# Substitutions in a minibinder against ferrous iron transport protein A

The target is ferrous iron transport protein A from Prosthecochloris.

Target sequence: MKLLSTLCNGETGIISQFIPPHKPIQAYGKQARARHRLTAQRMRENGFTEGEKITMLQNEGAGPLVIRINTRQTVLVRSVAEQIVVQSPDKTGNRR

Starting binder sequence: MSIKEKLEKIMEKLEKQIDYIETNKLSFEEYYEIAEEAQKFLDILIELAEEIDEDDEEAYETLEEAYEILEGAFIVYATGLNKEGREFMSQ

A model of the two together, with the target as the first chain:
């Protein structure tokens, strides 16, 4: 399992799934799980969907990240990147 | 100040930041600083969650609301930059 937050500068990953925060809120179990599903839905609605390619532009090991998704650059809060699992690009997937 | 009141102040700050981002063009440095502040608010929410009395349902409900807003703020920051299509790291 490889998190978006672990990509080095210049690396590309393909979004494969979303997971709970690394440091979960001290909340009720059901409420915490429901919140995680809501976060993933919000990410998808804003363009962070499974299968999208993300290129790491700036990762200093702490603080926010700078990424490229599609043709745009954005600042991404590290705690969000820690909830995104990526996979190495599949060379056969590039045939499209 | 009660836990609920502290949570409500955090929510007000986050809502203002979201509105500011959605209505203004910000520099890369401004977006980066706002993202850093958002990460600090998450740490504060975790600390406050540990202080809530076990039977204080109202404080837990307010905490859930604050966390939902914070998650929205995290997503808005990323999508706000995407909507503008700016290139910050050209070289």
């Amino acid at each position: 399992m490889k998190l978006l937050s672990t990509l080095c500068n210049g690396e590309t990953g393909i979004i494969s799934q979303f997971i709970p925060p690394h440091k979960p809120i001290q909340a009720y179990g059901k409420q915490a799980r429901a919140r995680h599903r809501l976060t993933a839905q919000r990410m998808r609605e804003n363009g962070f969907t499974e299968g999208e390619k993300i290129t790491m532009l700036q990762n200093e090991g702490a603080g926010p990240l700078v990424i490229r998704i599609n043709t745009r650059q954005t600042v991404l809060v590290r705690s969000v990147a820690e909830q995104i699992v990526v996979q190495s690009p599949d060379k056969t997937g590039n045939r499209r | 100040m009660s836990i609920k009141e502290k949570l409500e102040k955090i929510m007000e700050k986050l809502e203002k930041q979201i509105d500011y981002i959605e209505t203004n063009k910000l520099s890369f440095e401004e977006y980066y600083e706002i993202a850093e502040e958002a990460q600090k608010f998450l740490d504060i929410l975790i600390e406050l969650a540990e202080e809530i009395d076990e039977d204080d349902e109202e404080a837990y409900e307010t905490l859930e609301e604050a966390y939902e807003i914070l998650e929205g703020a995290f997503i808005v920051y990323a999508t706000g930059l995407n909507k503008e299509g700016r290139e910050f790291m050209s070289q």

All structures and binding effects described here are computer predictions, not measurements.

## Trial 1: Ala35 to glutamate

The binder with glutamate in place of Ala35 is predicted to grip the target far less tightly. Ala35, in the binder's second helix, rests against the target's Pro64. The variant cannot be placed reliably, but a long, charged side chain probably fits poorly against that nonpolar ring. The starting design remains the incumbent, the best design so far, on which each trial builds until a better one replaces it.

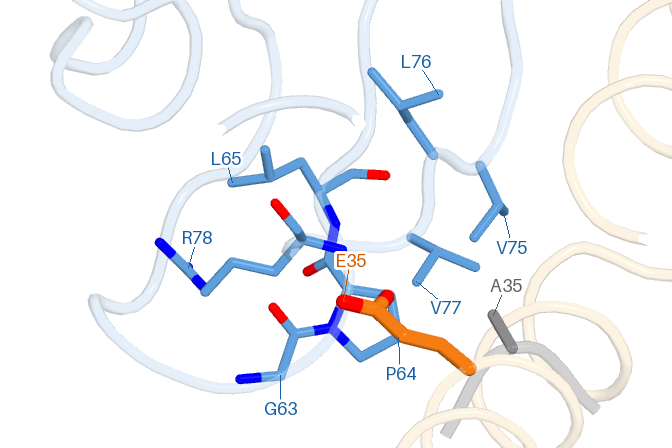
Glutamate in place of Ala35, overlaid on the incumbent's pose near target Gly63, Pro64 and Val77, with the old side chain gray, the new one orange and target residues blue. These views use one predicted model apiece and draw its polar contacts as dashes; the text follows the consensus of the predictions, so the two can differ.

## Trial 2: Ala78 to glutamate

Glutamate in place of Ala78 hurts predicted binding. In the binder's third helix, Ala78 touches the target's Phe48 and makes a backbone hydrogen bond to its Thr74. No dependable pose emerges for the variant. Such a close approach may leave little room for a larger side chain, charged or otherwise.

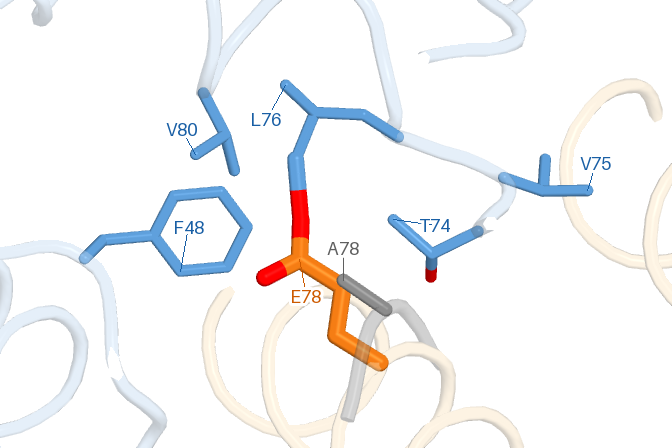
Glutamate in place of Ala78, with target Phe48, Thr74 and Leu76.

## Trial 3: Ile75 to lysine

Here lysine in place of Ile75 sharply lowers predicted binding. From the third helix, Ile75 lies against Arg42, Met43 and Asn46 on a target helix. The variant's position is uncertain, but lysine plausibly sacrifices a compact nonpolar contact while bringing positive charge near the arginine.

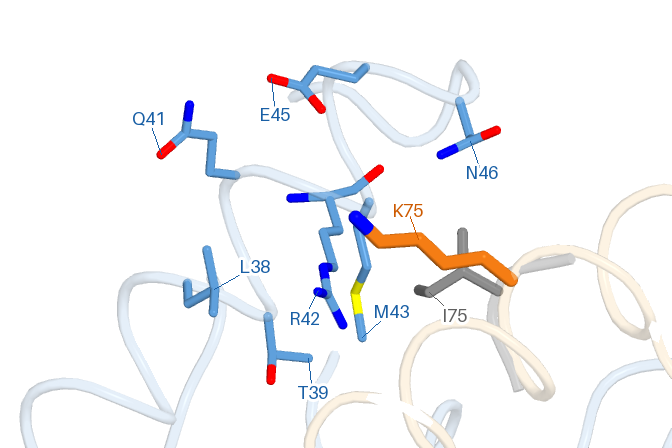
Lysine in place of Ile75, overlaid on the incumbent's pose near target Arg42, Met43 and Asn46.

## Trial 4: Glu68 to tryptophan

The form with tryptophan in place of Glu68 is expected to grip about as tightly as the incumbent. Glu68, in the third helix, makes a salt bridge and a backbone hydrogen bond with the target's Arg42, which tryptophan only grazes. The binder's Met89 also loses its backbone hydrogen bond to target Gln73. The salt bridge therefore seems dispensable, perhaps because water competes for both charges. With no gain, the substitution is not kept.

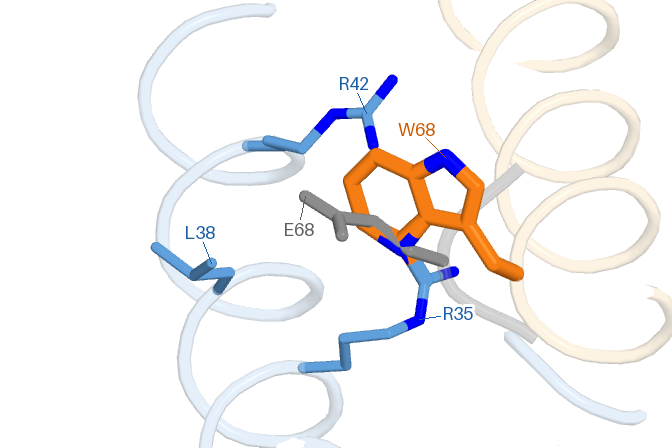
Tryptophan in place of Glu68, with target Arg35, Leu38 and Arg42.

## Trial 5: Tyr77 to leucine

Binding is modelled with leucine in place of Tyr77, which helps it greatly. The tyrosine, in the third helix, only skims the target's Thr74, Val75 and Val77, whereas leucine makes a backbone hydrogen bond to Thr74. Elsewhere, binder Tyr32 gains contact with target Val66, and binder Glu68 gives up its bonds to target Arg42.

Leucine's side chain cannot form hydrogen bonds, so its effect is probably indirect: a smaller nonpolar residue may let the helix settle against the target's strand. This variant becomes the incumbent.

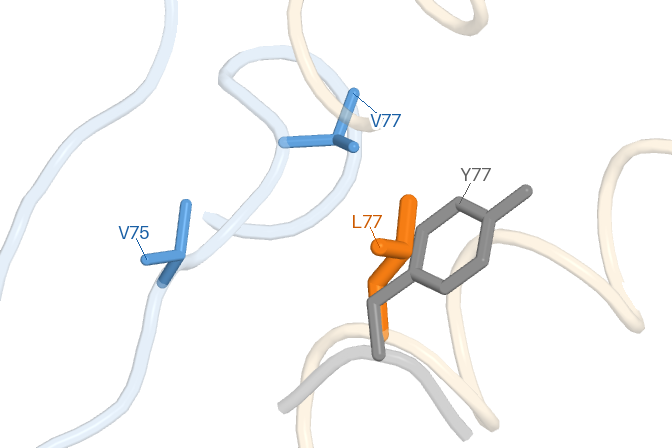
Leucine in place of Tyr77, with target Val75 and Val77.

## Trial 6: Gly85 to leucine

Leucine in place of Gly85 lowers computed binding steeply. Gly85 sits in the binder's C-terminal loop without lasting target contact, and the variant has no reliable pose, so contacts do not explain the loss. Glycine can adopt backbone angles that other residues resist, and the loop may need that freedom to reach the target.

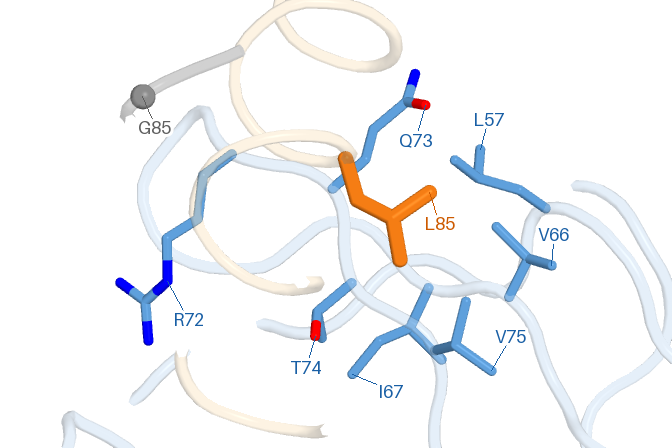
Leucine in place of Gly85, overlaid on the incumbent's pose near target Arg72, Gln73 and Thr74.

## Trial 7: Ile75 to asparagine

With asparagine in place of Ile75, the binder's predicted grip is much weaker. The incumbent's isoleucine contacts target Arg42 and Met43, while the variant finds no convincing placement. Asparagine is neutral, so charge repulsion cannot account for both this result and the lysine one. Loss of nonpolar surface is the likelier shared cause.

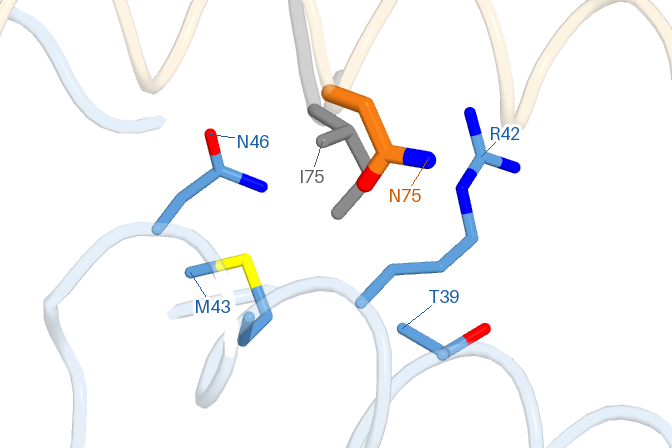
Asparagine in place of Ile75, overlaid on the incumbent's pose near target Thr39, Arg42, Met43 and Asn46.

## Trial 8: Ala35 to serine

Serine in place of Ala35 hurts modelled binding badly. Alanine's contact with target Pro64 gives way to an unresolved pose. Serine adds only a hydroxyl group, but burying one without a hydrogen-bond partner is costly, and serine is also a poorer helix former. Together with glutamate, it suggests that this spot tolerates little added polarity or size.

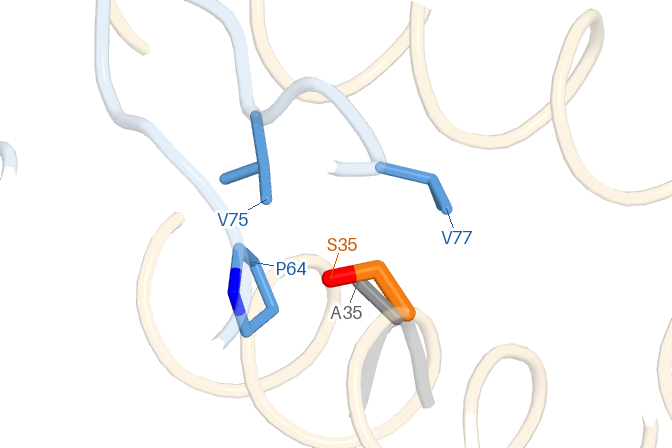
Serine in place of Ala35, overlaid on the incumbent's pose near target Pro64, Val75 and Val77.

## Trial 9: Gln39 to leucine

Here leucine in place of Gln39 greatly lowers expected binding. From the second helix, Gln39 lies along the target's Gly63, Pro64 and Val77 and hydrogen-bonds to the backbone of its Arg78. The variant cannot be positioned with confidence. Leucine has no polar tip, so it would probably leave that backbone group without its partner.

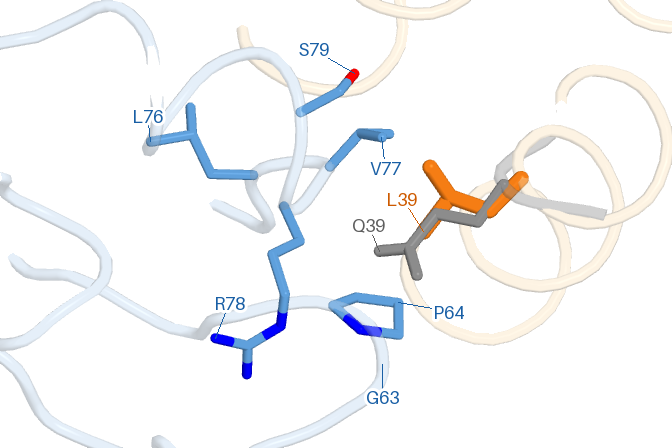
Leucine in place of Gln39, overlaid on the incumbent's pose near target Gly63, Pro64, Val77 and Arg78.

## Trial 10: Ala78 to threonine

The form with threonine in place of Ala78 is predicted to hold the target less tightly. Alanine now touches target Met43 and Phe48 and keeps its backbone hydrogen bond to Thr74. Threonine retains only the Phe48 contact, suggesting that even modest extra bulk holds the helix away from the target.

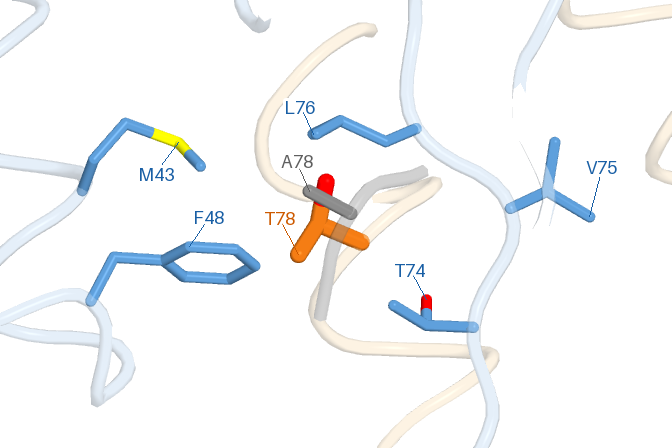
Threonine in place of Ala78, with target Met43, Phe48 and Thr74.

## Trial 11: Tyr67 to valine

Binding is computed for valine in place of Tyr67, which helps it. In the third helix, tyrosine contacts the target's Ile25, while valine reaches both Ile25 and Gln26. Binder Leu42 also meets target Gln26, and binder Glu64 gains a contact with target Gly29 and a hydrogen bond to the backbone of Lys30.

In exchange, binder Glu71 loses its hydrogen bond to target Thr39, and binder Ile75 and Ala78 part from target Met43 and Phe48, respectively. Removing the large ring may let this stretch of the target draw closer. The variant, carrying Val67 and Leu77, becomes the incumbent.

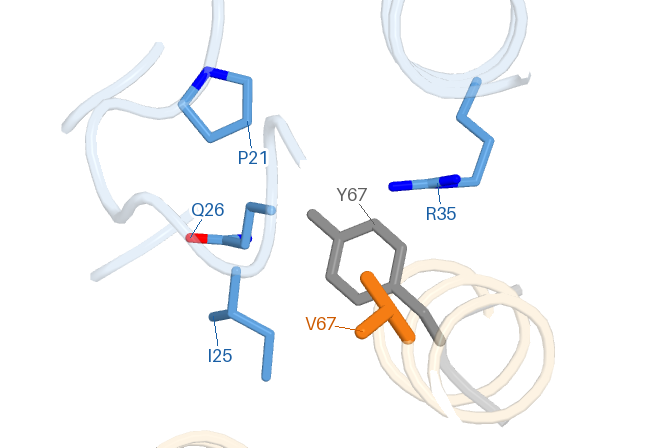
Valine in place of Tyr67, with target Pro21, Ile25, Gln26 and Arg35.

## Trial 12: Glu68 to lysine

Lysine in place of Glu68 lowers predicted binding by a wide margin. Glu68 now leans on the target's Arg35, and the variant yields no trustworthy pose. Neutral tryptophan is tolerated here in the starting design, so the likelier problem is adding positive charge beside an arginine, although the two trials have different backgrounds.

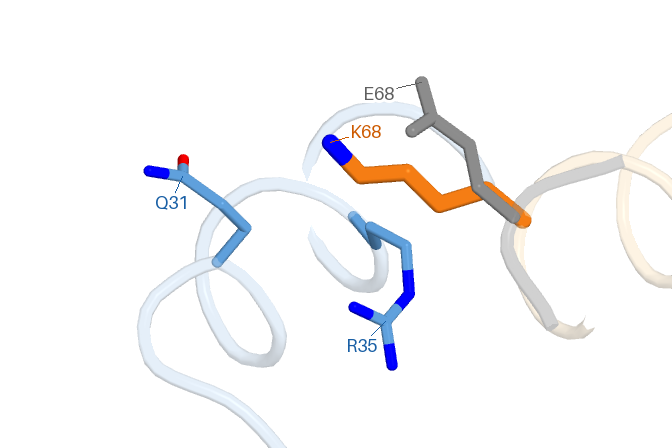
Lysine in place of Glu68, overlaid on the incumbent's pose near target Gln31 and Arg35.

## Trial 13: Phe88 to arginine

The binder with arginine in place of Phe88 is expected to grip far less tightly. In the C-terminal loop, Phe88 lies against target Gln73 and Thr74 and makes a backbone hydrogen bond to Gln73. Arginine keeps no stable contact, suggesting that the aromatic ring helps seat the loop.

Farther off, binder Leu42 and Glu71 let go of target Gln26, and binder Phe74 leaves target Ser79. Restored contacts from binder Glu71 to target Thr39 and binder Ile75 to target Met43 do not appear to compensate.

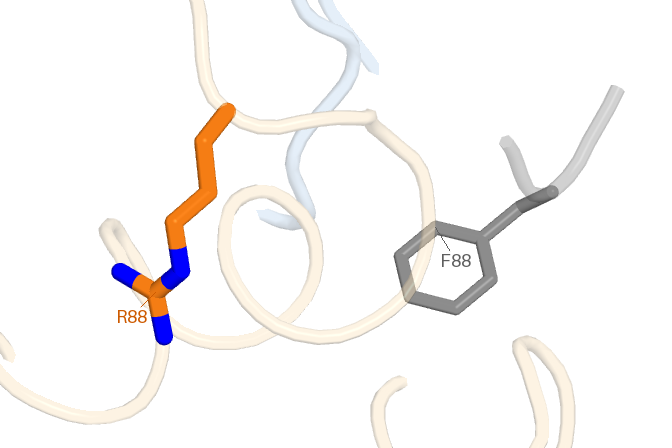
Arginine in place of Phe88, with the incumbent overlaid on the new pose and no target residue near enough to draw.

## Trial 14: Phe28 to valine

Valine in place of Phe28 hurts computed binding. From the second helix, phenylalanine spans the target's strand residues Val66 and Val75, but valine reaches only Val66. Binder Ala49 gains contact with target Tyr28, while binder Leu42, Glu68 and Phe74 lose target Gln26, Arg35 and Ser79, respectively. This nonpolar patch seems to need a large side chain to cover it.

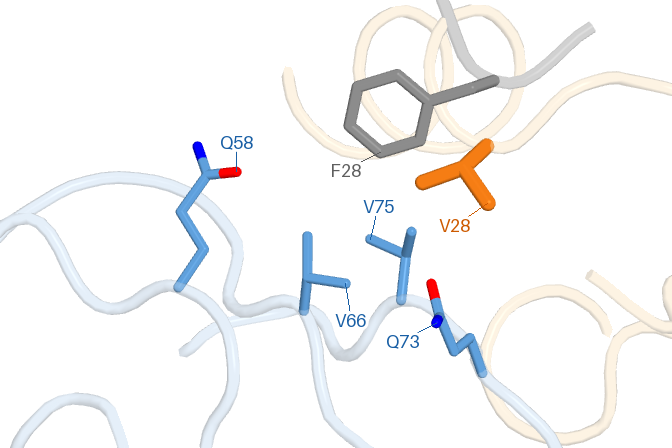
Valine in place of Phe28, with target Gln58, Val66, Gln73 and Val75.

## Trial 15: Leu77 to isoleucine

Here isoleucine in place of Leu77 sharply lowers modelled binding. In the current incumbent, leucine only brushes target Thr74, Val75 and Val77, and the variant's pose is uncertain, so direct contacts explain little. The two residues are isomers, but isoleucine branches next to the backbone. Given the tyrosine result, fit here probably depends on shape as well as size.

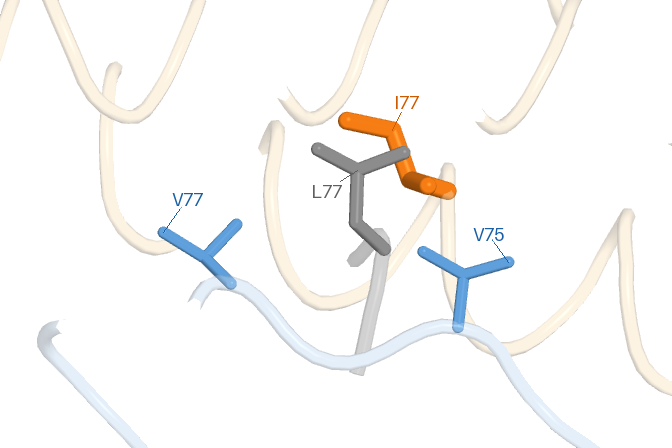
Isoleucine in place of Leu77, with target Val75 and Val77.

## Trial 16: Gln39 to aspartate

With aspartate in place of Gln39, the predicted grip is far weaker. Aspartate keeps contact with target Val77 and hydrogen-bonds to Ser79, but loses Gly63, Pro64 and Arg78, including the backbone hydrogen bond. Binder Met89 gains target Leu57, while binder Leu42 and Glu64 lose their hold on target Gln26, Gly29 and Lys30. Like leucine, aspartate lacks glutamine's reach and its amide, which together seem to be what this site needs.

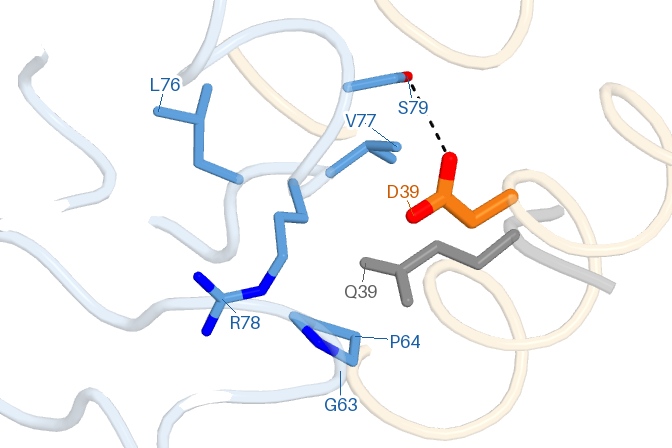
Aspartate in place of Gln39, with target Gly63, Pro64, Val77, Arg78 and Ser79.

## Trial 17: Ala78 to leucine

Binding is predicted for leucine in place of Ala78, which hurts it severely. Leucine keeps alanine's contact with target Met43 and adds Asn46 and Phe48, but the backbone hydrogen bond to Thr74 disappears. Binder Thr79 and Phe88 also lose side-by-side contact with target Asn46 and Gln73, respectively. A side chain can touch more of the target while apparently wedging its neighbors away. Charged, polar and nonpolar replacements all fare worse than alanine, pointing to size as the limit.

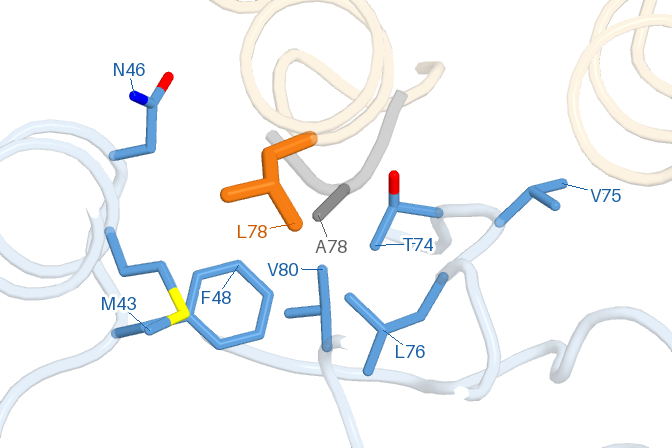
Leucine in place of Ala78, with target Met43, Asn46, Phe48 and Thr74.

## Trial 18: Arg86 to tryptophan

Tryptophan in place of Arg86 keeps expected binding roughly steady. In the C-terminal loop, arginine grazes the target's Arg72, and tryptophan comes just as lightly against Gln73 and Val75. Binder Phe88 no longer rests against target Gln73. Neither side chain at position 86 seems engaged enough to matter much, and the incumbent stays.

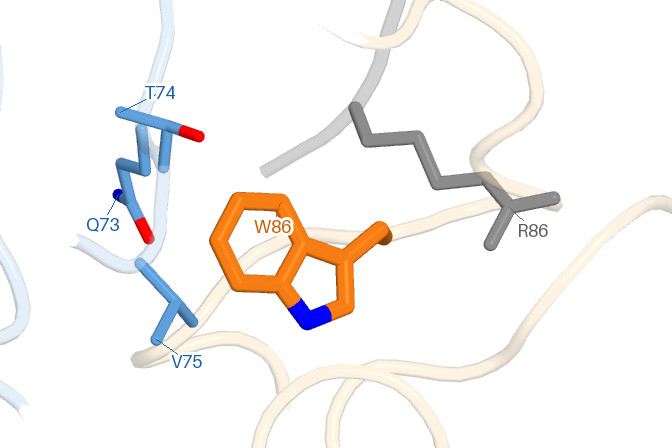
Tryptophan in place of Arg86, with target Gln73, Thr74 and Val75.

## Trial 19: Ile75 to glutamine

The form with glutamine in place of Ile75 is computed to grip much less tightly. Isoleucine now sits against target Thr39 and Arg42, and the variant has no reliable placement. As with lysine and asparagine, a polar replacement fares poorly, suggesting that isoleucine suits the carbon-rich portions of these polar target residues.

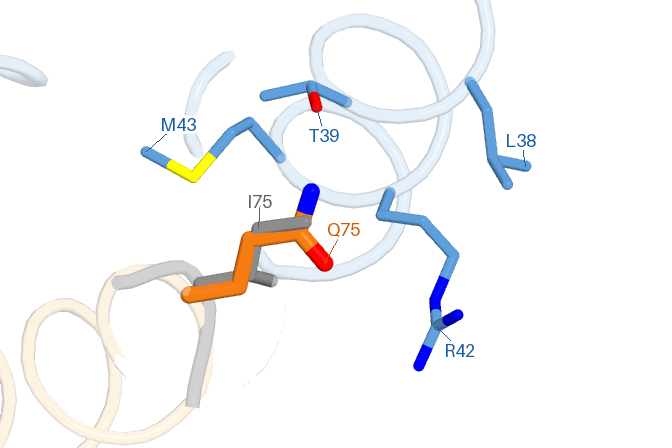
Glutamine in place of Ile75, overlaid on the incumbent's pose near target Thr39, Arg42 and Met43.

## What this target wants from a binder

The best design carries leucine in place of Tyr77 and valine in place of Tyr67. It is predicted to bind far better than the starting design, with a confidently modelled interface.

Final binder sequence: MSIKEKLEKIMEKLEKQIDYIETNKLSFEEYYEIAEEAQKFLDILIELAEEIDEDDEEAYETLEEAVEILEGAFIVLATGLNKEGREFMSQ

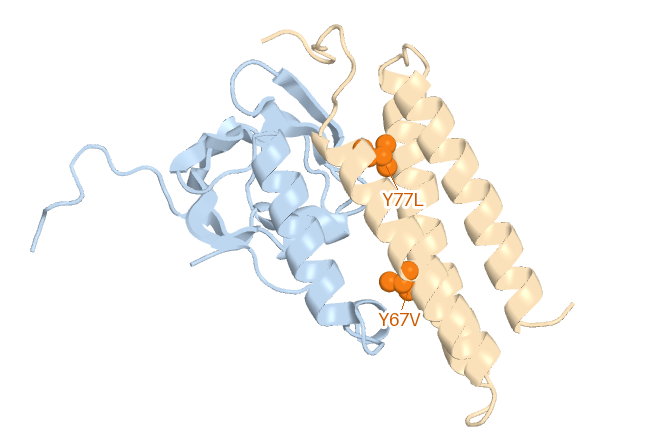
The whole final complex, with the target pale blue, the binder pale orange and the substituted side chains, Val67 and Leu77, as orange spheres.

On the binder's second helix, the predictions favor a large nonpolar residue at 28 to cover target Val66 and Val75, alanine at 35 against target Pro64, and glutamine at 39 to reach the backbone of target Arg78.

On the third helix, they favor nonpolar residues of the appropriate size: valine at 67 beside target Ile25 and Gln26, isoleucine at 75 against target Thr39 and Arg42, leucine at 77, and alanine at 78 for a close backbone approach to target Thr74. In the loop, they favor Gly85 and Phe88, the latter lying along target Gln73 and Thr74, while position 86 appears more permissive.

Other binder residues contribute modelled contacts but go untested. These include Tyr32 at target Pro64, Phe74 at target Val77 and Val80, and Glu71, which forms a salt bridge with target Arg35.

The predictions argue against polar residues at binder positions 35 and 75, tyrosine at 67 or 77, isoleucine at 77, anything bulkier than alanine at 78, and positive charge at 68 or 88. Overall, they favor a close fit that preserves backbone hydrogen bonds over added bulk.